# A nanobody against a tetratricopeptide repeat protein

A binder for this site has to fit a largely helical surface where nonpolar and charged groups lie close together. Prolines, leucines and tyrosines offer places to pack, but they are interspersed with arginines and carboxylates, which are costly to take out of water unless they find a partner. The target is a tetratricopeptide repeat (TPR) protein from Quisquiliibacterium transsilvanicum, possibly a single domain of it, and the binder is a 125-residue nanobody.

Target sequence: MATMLGLPSMVSAVATNPNVKPNEWRLLPPHCMYVEGGPLRFKDPETTRRLWASDPAWTGMHHYCWAIVQEFRTFSAQVSRSHAEAVLRAAIQNLDYVIERSRPGFIYRADMFVRKARIQARLGQYLQAATTARQLIAESPELAEGYFALADVQIKAGRPDQARETLAKGDEAVKDAERFGTLKKQLDLR

Starting nanobody: EVQLVESGGGLVQPGGSLRLSCAASGFTIKLFVMAWFRQAPGKEREGVSGIFIVVDDTYYADSVKGRFTISSDNAKNTVYLQMNSLRPEDTAVYYCARASIYYGGSLPPSQFDYWGKGTLVTVSS

Co-folded model of the target and the binder:
């Protein structure tokens, strides 16, 4: 029996930098105009300086914007399932990079976790997605987003009983009940 | 503290006009997507108009296109909704909302993280 070789991954490596196209910038969150490579970074330097000084994550925020573009591109009918999965894995790498460099309470941090969990669920990584959502809940138990993300993952994993328990915990812990109610309406749960 | 305060609602006859204002504090509106939503009695909250200030891009629900105009004044940190040719079906509480994340050309309420308390618009003979 031939010895199994530890070959490098044969999966097509999608570059972490997606090369955001000019027409894609306006589909991104407004702050993305000011990140590294953003079209307003040098055209509005006062705003850029204020943003970049507000949190150490700003040196890496282009990775967050890259992940958003990558996720968006995977909904195009022109993208094969296998290519979409490769792009989604690259998006997770970009999210991990910026999560690691952000602080609890950073305005975009909750969305980084929710987006990562959603992407992990699309890849069938339900345990990892639930772990990601639970990390947000543990860090910020008063925010609706973690309970929404965990419940959504549990529904997609075929666990609606767990999702109901998660939402009940959110009802007790979440500060903004109206926001939580709005998010809950998006869930496919009876 | 983030706050959104709507004003300018009231009673108006069909065909009339109103201008709603949303004064924002605790953040800079140009760094966000700002939108107007409305909710009629017994109906779901629906997106009316949105503005992506930094790229000067605007969105309108089909039911208001050509009659309503969204705008902003960054110096006053305020968003406006000019409502012309008002109809009875425009009767609703109008809410200002902020979103910090991307949305795909629609105004899903779940993408908006802060909301004003609303201002009532009544269009009636």
């Amino acid at each position: 029996m031939a010895t199994m070789l530890g070959l490098p991954s044969m999966v097509s490596a999608v570059a972490t930098n997606p090369n955001v196209k000019p027409n894609e910038w306006r589909l991104l969150p407004p702050h993305c105009m000011y990140v590294e490579g953003g079209p307003l970074r040098f055209k509005d330097p006062e705003t850029t300086r204020r943003l970049w000084a507000s949190d150490p994550a700003w040196t890496g925020m282009h990775h967050y914007c890259w992940a958003i573009v990558q996720e968006f591109r995977t909904f195009s009918a022109q993208v094969s399932r296998s290519h979409a999965e490769a792009v989604l894995r690259a998006a997770i790498q970009n999210l991990d990079y910026v999560i690691e460099r952000s602080r609890p309470g950073f305005i975009y941090r909750a969305d980084m976790f929710v987006r990562k969990a959603r992407i992990q669920a699309r890849l069938g990584q339900y345990l990892q997605a639930a772990t990601t959502a639970r990390q947000l809940i543990a860090e910020s138990p008063e925010l609706a987003e973690g309970y929404f993300a965990l419940a959504d993952v549990q529904i997609k994993a075929g666990r609606p009983d767990q999702a109901r328990e998660t939402l009940a915990k959110g009802d007790e812990a979440v500060k903004d009940a109206e926001r939580f109610g709005t998010l809950k309406k998006q869930l496919d749960l009876r | 503290e983030v706050q959104l305060v709507e004003s300018g609602g009231g009673l108006v006859q069909p065909g009339g006009s109103l201008r709603l204002s949303c004064a924002a504090s605790g953040f800079t509106i140009k760094l966000f997507v700002m939108a107007w939503f409305r909710q009629a009695p017994g109906k779901e909250r629906e997106g009316v108009s949105g503005i992506f200030i930094v790229v000067d891009d605007t969105y309108y629900a089909d039911s208001v296109k050509g009659r309503f105009t969204i705008s902003s004044d960054n110096a006053k940190n305020t968003v406006y909704l000019q409502m012309n040719s008002l109809r009875p079906e425009d009767t609703a509480v109008y809410y200002c909302a902020r979103a910090s994340i991307y949305y795909g050309g629609s105004l899903p309420p779940s993408q908006f993280d802060y909301w004003g308390k609303g201002t009532l618009v009544t269009v009636s003979s």

The structures and binding effects described here are computed, so they are plausible estimates that no experiment has checked. Residues are numbered sequentially along each chain, without an antibody numbering scheme.

In the starting model, the binder's CDR1 lies against target Tyr34, Asp44, Thr47 and Leu51, while CDR2 covers target Arg26, Pro30, Met33 and Leu40. CDR3 reaches target Tyr108 and Asp111 and the helix carrying Arg179, Thr182 and Gln186. Binder framework residues Glu44 and Arg45 form salt bridges with target Lys185 and Glu178, respectively. Each design makes one mutation in the binder and is compared with the baseline, meaning the best design up to that point.

## Polar side chains in CDR1 and CDR3

What Lys30Gln does, basically, is reduce predicted binding by a large margin. In the baseline, this CDR1 lysine forms a salt bridge with target Asp44 and a hydrogen bond to target Thr47. Glutamine can still make hydrogen bonds, but it is shorter and has no charge to pair with the aspartate. The variant cannot be placed reliably on the target, so its new contacts are unknown, though losing the ion pair is a reasonable explanation. Lys30 stays.

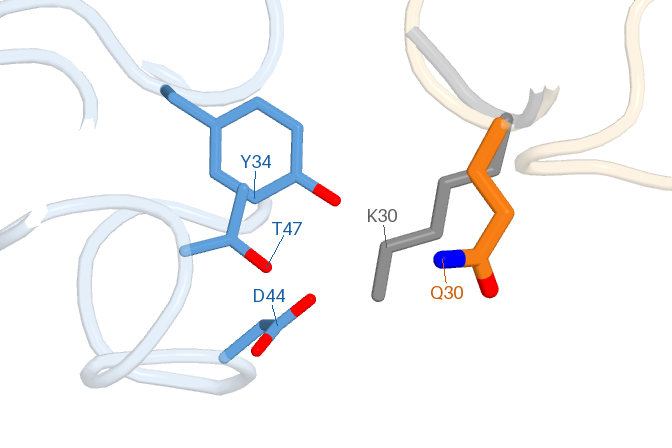
Lys30Gln laid onto the baseline pose near target Tyr34, Asp44 and Thr47, with the old side chain in gray, the new one in orange and target residues in blue. Each close-up shows one of several predicted models, with close polar atoms joined by dashes; the text follows the consensus of the predictions, so the two can differ.

Think of Ser110Asn as a downgrade to predicted binding. This CDR3 serine hydrogen-bonds to target Arg179 through the backbone, rests against target Thr182 and makes another hydrogen bond to target Gln186. With asparagine, the model settles on no dependable arrangement. A larger polar group may be hard to satisfy against this helix, since its amide needs well-placed partners to replace the water it gives up. The baseline keeps its serine.

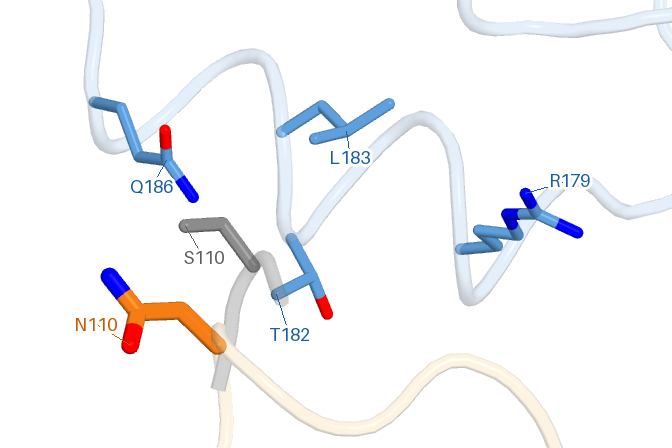
Ser110Asn beside target Arg179, Thr182, Leu183 and Gln186.

If the binder is given Asp113Val, it will likely bind the target worse, according to the model. This CDR3 aspartate only grazes target Asp176 and Arg179, and the valine variant has no trustworthy pose. Such faint contacts do not explain the loss. The carboxylate might offer a loose attraction to the arginine, or a branched valine might distort the loop. The mutation is dropped.

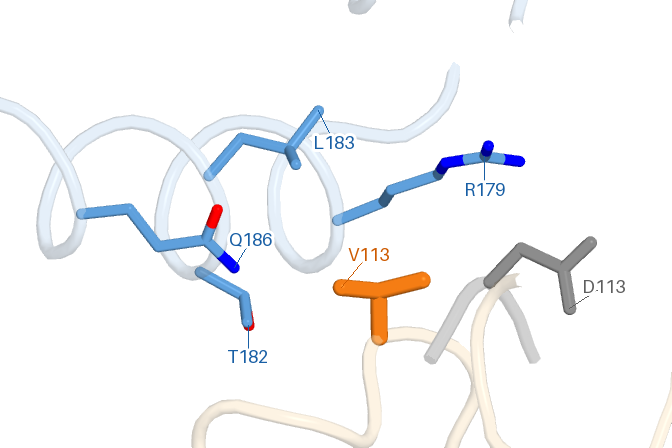
Asp113Val with target Arg179, Thr182, Leu183 and Gln186.

## Leu31 in CDR1 and the aromatics of CDR3

What Leu31Asp does, basically, is cut predicted binding sharply. Binder Leu31 nestles against target Tyr34, Thr47 and Leu51, a patch that offers a ring face and aliphatic carbon. Aspartate is similar in shape to leucine, but it would bring a strongly hydrated charge into that setting. The variant's placement is uncertain, and the probable cost is lost nonpolar contact together with a poorly solvated carboxylate. The leucine is retained.

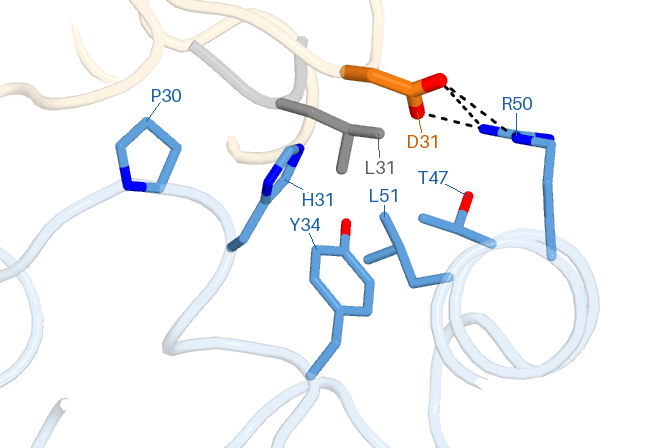
Leu31Asp among target Pro30, His31, Tyr34, Thr47, Arg50 and Leu51.

Think of Leu31Tyr as a major downgrade to predicted binding. Tyrosine has plenty of nonpolar surface to offer the same three target residues, yet it too leaves the complex without a reliable pose. Taken with the aspartate result, this suggests that the patch selects for shape as well as hydrophobicity. A long, rigid ring may not fit where a compact leucine does, and the baseline is unchanged.

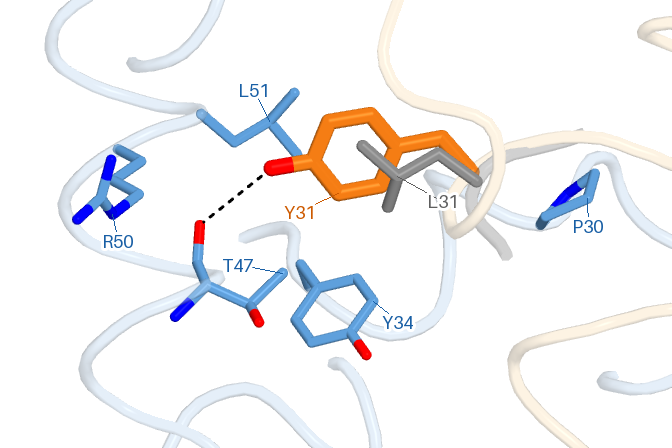
Leu31Tyr near target Pro30, Tyr34, Thr47, Arg50 and Leu51.

If the binder is given Tyr103Trp, it is predicted to bind the target worse. This CDR3 tyrosine has only a glancing contact with target Leu27, and the tryptophan variant gives no geometry firm enough to interpret. The swap removes a hydroxyl and widens the ring system, but the contacts do not show which change matters. Tyr103 stays.

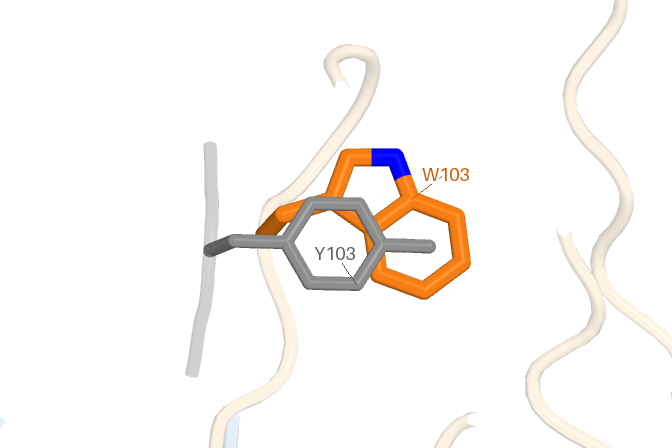
Tyr103Trp laid onto the baseline pose, with no target residue close enough to be drawn.

What Phe112Asp does, basically, is weaken predicted binding severely. Binder Phe112, in CDR3, hydrogen-bonds to target Arg179 through its backbone, which aspartate could in principle do as well. An acid near an arginine even looks attractive, but the variant finds no convincing position on the target. One possibility is that the phenyl ring supports the loop from within the nanobody, holding the backbone where the arginine can reach it. The mutation is not kept.

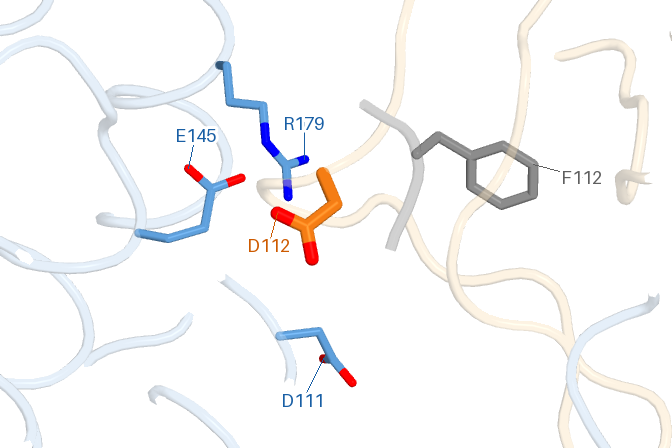
Phe112Asp laid onto the baseline pose, with target Asp111, Glu145 and Arg179.

## CDR2 beside target Trp25 and Arg26

Think of Val55Tyr as an upgrade to predicted binding. The CDR2 valine touches only target Met33. Tyrosine keeps that contact, extends across target Trp25 and Arg26, and adds a hydrogen bond to the Trp25 backbone. This surface seems to suit a ring with a polar tip, which can cover nonpolar atoms while reaching an exposed main-chain group. Binder Phe52 loses its contact with target Arg26, but the net effect is favorable, and the Tyr55 design becomes the baseline.

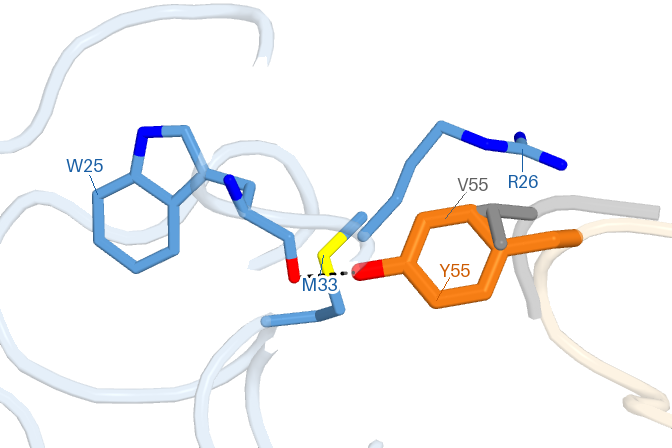
Val55Tyr beside target Trp25, Arg26 and Met33.

If the binder is given Asp57Tyr, it will likely bind less well than this new baseline in the model. Binder Asp57, also in CDR2, forms a salt bridge with target Arg26, whereas tyrosine merely brushes that residue. Aromatic rings can stack on arginine, but this one does not, so a charge pair appears to be given up for very little. Asp57 stays.

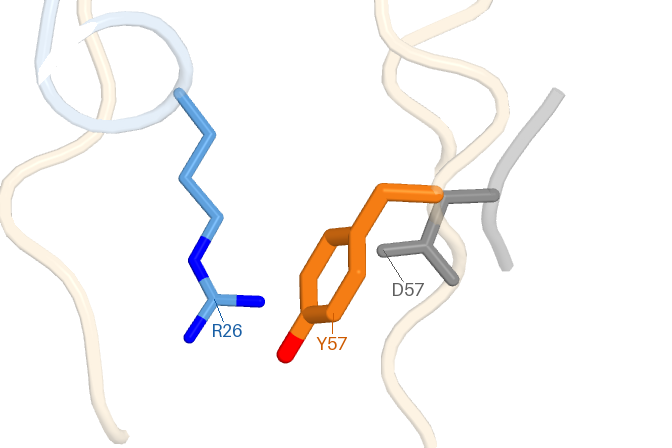
Asp57Tyr next to target Arg26.

## The target's Arg179 helix and Tyr34 patch

What Phe112Asp does when repeated on the Tyr55 baseline is, again, greatly reduce predicted binding. The phenylalanine still makes its backbone hydrogen bond to target Arg179, and the aspartate variant again lacks a credible pose. The added CDR2 contacts evidently cannot make up for this change in CDR3, so Phe112 remains.

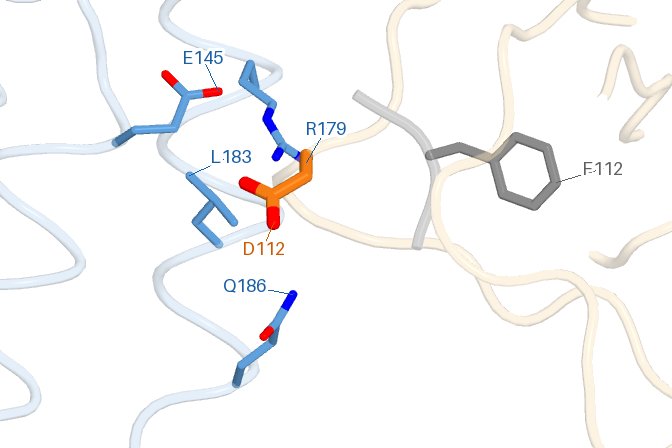
Phe112Asp laid onto the Tyr55 baseline pose, with target Glu145, Arg179, Leu183 and Gln186.

Think of Ser110Phe as an upgrade to predicted binding. In the current baseline, the serine's only steady contact is packing against target Gln186. Phenylalanine keeps this and restores the backbone hydrogen bond to target Arg179, while binder Phe52 slips off target Pro30. A plausible reading is that the ring settles against the helix and steadies the loop, without the demand for polar partners that asparagine brings. Phe110 joins Tyr55 in the baseline.

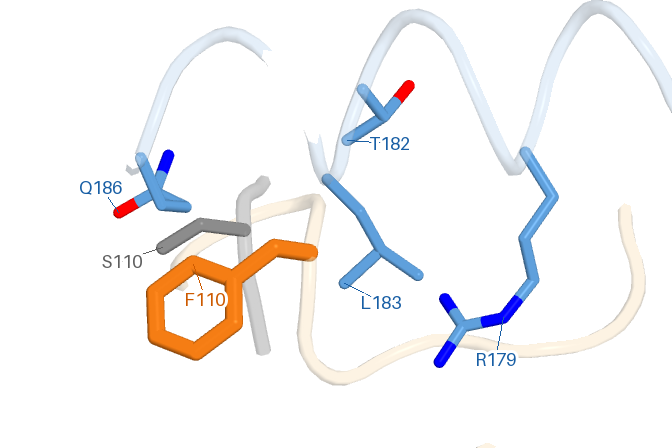
Ser110Phe beside target Arg179, Thr182, Leu183 and Gln186.

If the binder is given Leu31Trp, it is expected to bind the target far worse. The CDR1 leucine now packs against target Tyr34 and Leu51, and replacing it with an indole leaves the binding mode unresolved. As with tyrosine, the likely difficulty is a large, flat side chain in a space suited to a smaller aliphatic one. Leu31 is kept.

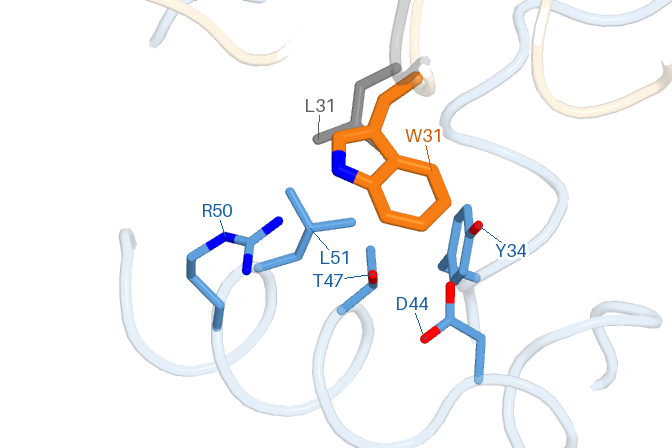
Leu31Trp laid onto the baseline pose near target Tyr34, Asp44, Thr47, Arg50 and Leu51.

## The CDR2 edge and the base of CDR3

What Tyr55Phe does, basically, is reduce predicted binding. Both rings pack on target Trp25, Arg26 and Met33, and binder Phe52 even regains target Pro30 in the variant, so the contacts alone do not account for the drop. The chemical difference is the hydroxyl. The hydrogen bond to the target backbone seen when Tyr55 was introduced may therefore matter, although it is not steady in this baseline. The tyrosine stays.

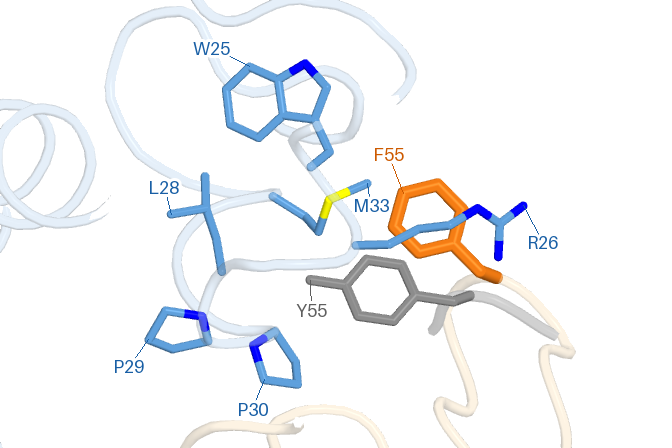
Tyr55Phe with target Trp25, Arg26, Leu28, Pro29, Pro30 and Met33.

Think of Tyr55Val, a return to the starting residue, as a downgrade to predicted binding. Valine touches target Arg26 and Met33 but no longer reaches Trp25, and the renewed contact between binder Phe52 and target Pro30 does not compensate. With both phenylalanine and valine falling short, tyrosine's advantage probably lies in combining reach with a polar tip. Tyr55 is carried forward.

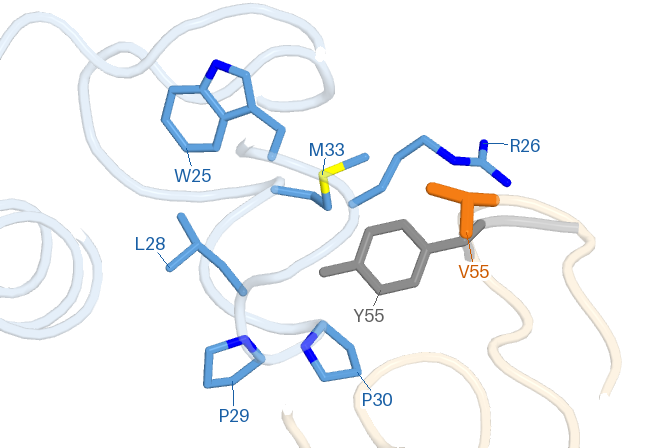
Tyr55Val with target Trp25, Arg26, Leu28, Pro29, Pro30 and Met33.

If the binder is given Phe52Arg, it will likely bind the target better, by the model's estimate. This CDR2 phenylalanine has no lasting target contact in the baseline, whereas arginine hydrogen-bonds to the backbone of target Arg26. That puts two positive charges close together, a cost that the new bond may outweigh and that nearby binder Asp57 may soften. The interface also shifts: binder Val54 gains target Tyr34, while binder Leu31 loses target Leu51 and binder Ile101 loses target Pro29. The benefit may thus extend beyond the one bond, and Arg52 enters the baseline.

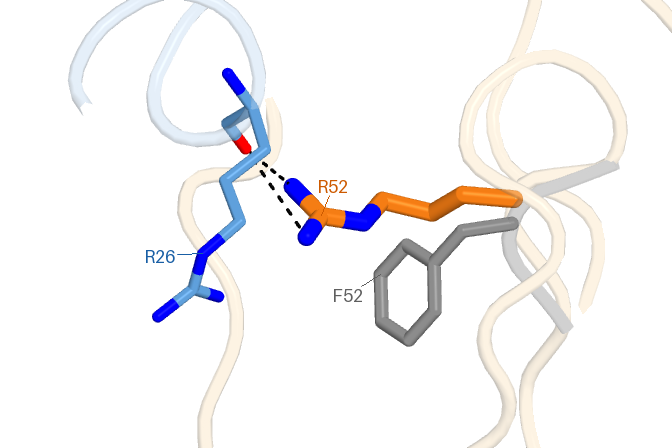
Phe52Arg next to target Arg26.

What Phe112Glu does, basically, is lower predicted binding a great deal. Glutamate preserves the backbone hydrogen bond to target Arg179 but adds no salt bridge. Binder Phe110 loses the contact it has by now made with target Thr182, while binder Leu31 recovers target Leu51. These small shifts hardly explain so large a loss. Since both acids fare badly, the ring may be needed to organize CDR3, or a negative charge may be unwelcome here. Phe112 stays.

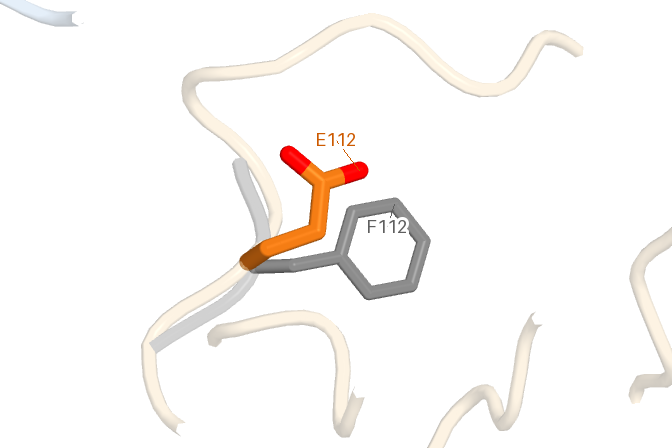
Phe112Glu, with no target residue close enough to be drawn.

## The assembled interface

The best design overall is Phe52Arg+Val55Tyr+Ser110Phe. It is predicted to bind far better than the starting nanobody, although confidence in its modelled interface is only moderate.

Final nanobody: EVQLVESGGGLVQPGGSLRLSCAASGFTIKLFVMAWFRQAPGKEREGVSGIRIVYDDTYYADSVKGRFTISSDNAKNTVYLQMNSLRPEDTAVYYCARASIYYGGSLPPFQFDYWGKGTLVTVSS

In this model, binder Tyr55 hydrogen-bonds to the backbone of target Trp25 and Leu28 and packs on target Trp25, Arg26, Pro30 and Met33. Binder Phe110 lies across target Thr182, Leu183 and Gln186, and binder Leu31 sits against target His31, Tyr34 and Thr47. Binder Tyr103 hydrogen-bonds to target Arg115, and both framework salt bridges persist.

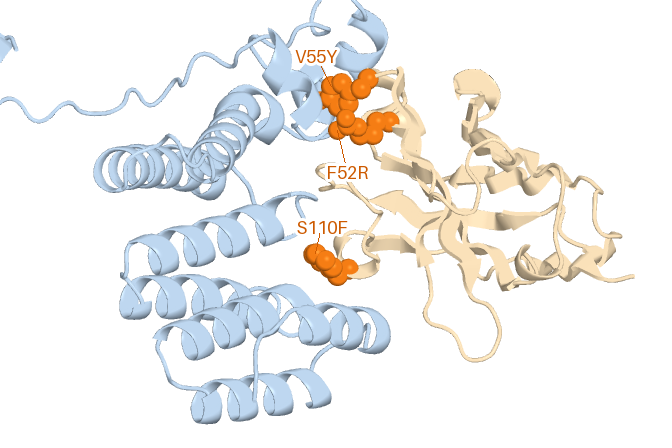
The whole final complex, with the target in pale blue, the binder in pale orange and the side chains that differ from the start as orange spheres.

## What this target wants from a binder

In CDR1, the predictions favor a positive charge at position 30, facing target Asp44, and a compact aliphatic leucine at 31, against target Tyr34. In CDR2, they favor side chains that reach the exposed backbone around target Trp25 and Arg26, namely arginine at 52 and tyrosine at 55. Asp57 is preferred to tyrosine, although its salt bridge is not a steady feature of the final model. In CDR3, they favor phenylalanine at both 110 and 112 along the target's Arg179 helix, with Tyr103 and Asp113 left in place. Binder Phe32, Val33, Val54, Ser100, Ile101 and the charged framework pair also make contacts, but their preferences are untested.

The largest predicted losses come from replacing Lys30 with neutral glutamine, putting an acid or a large ring at 31, and putting an acid at 112, so these are the first changes to avoid. Added aromatic bulk is favored only in particular places, where the ring appears to have target surface to lie on and displaces neither a salt bridge nor a side chain that already fits.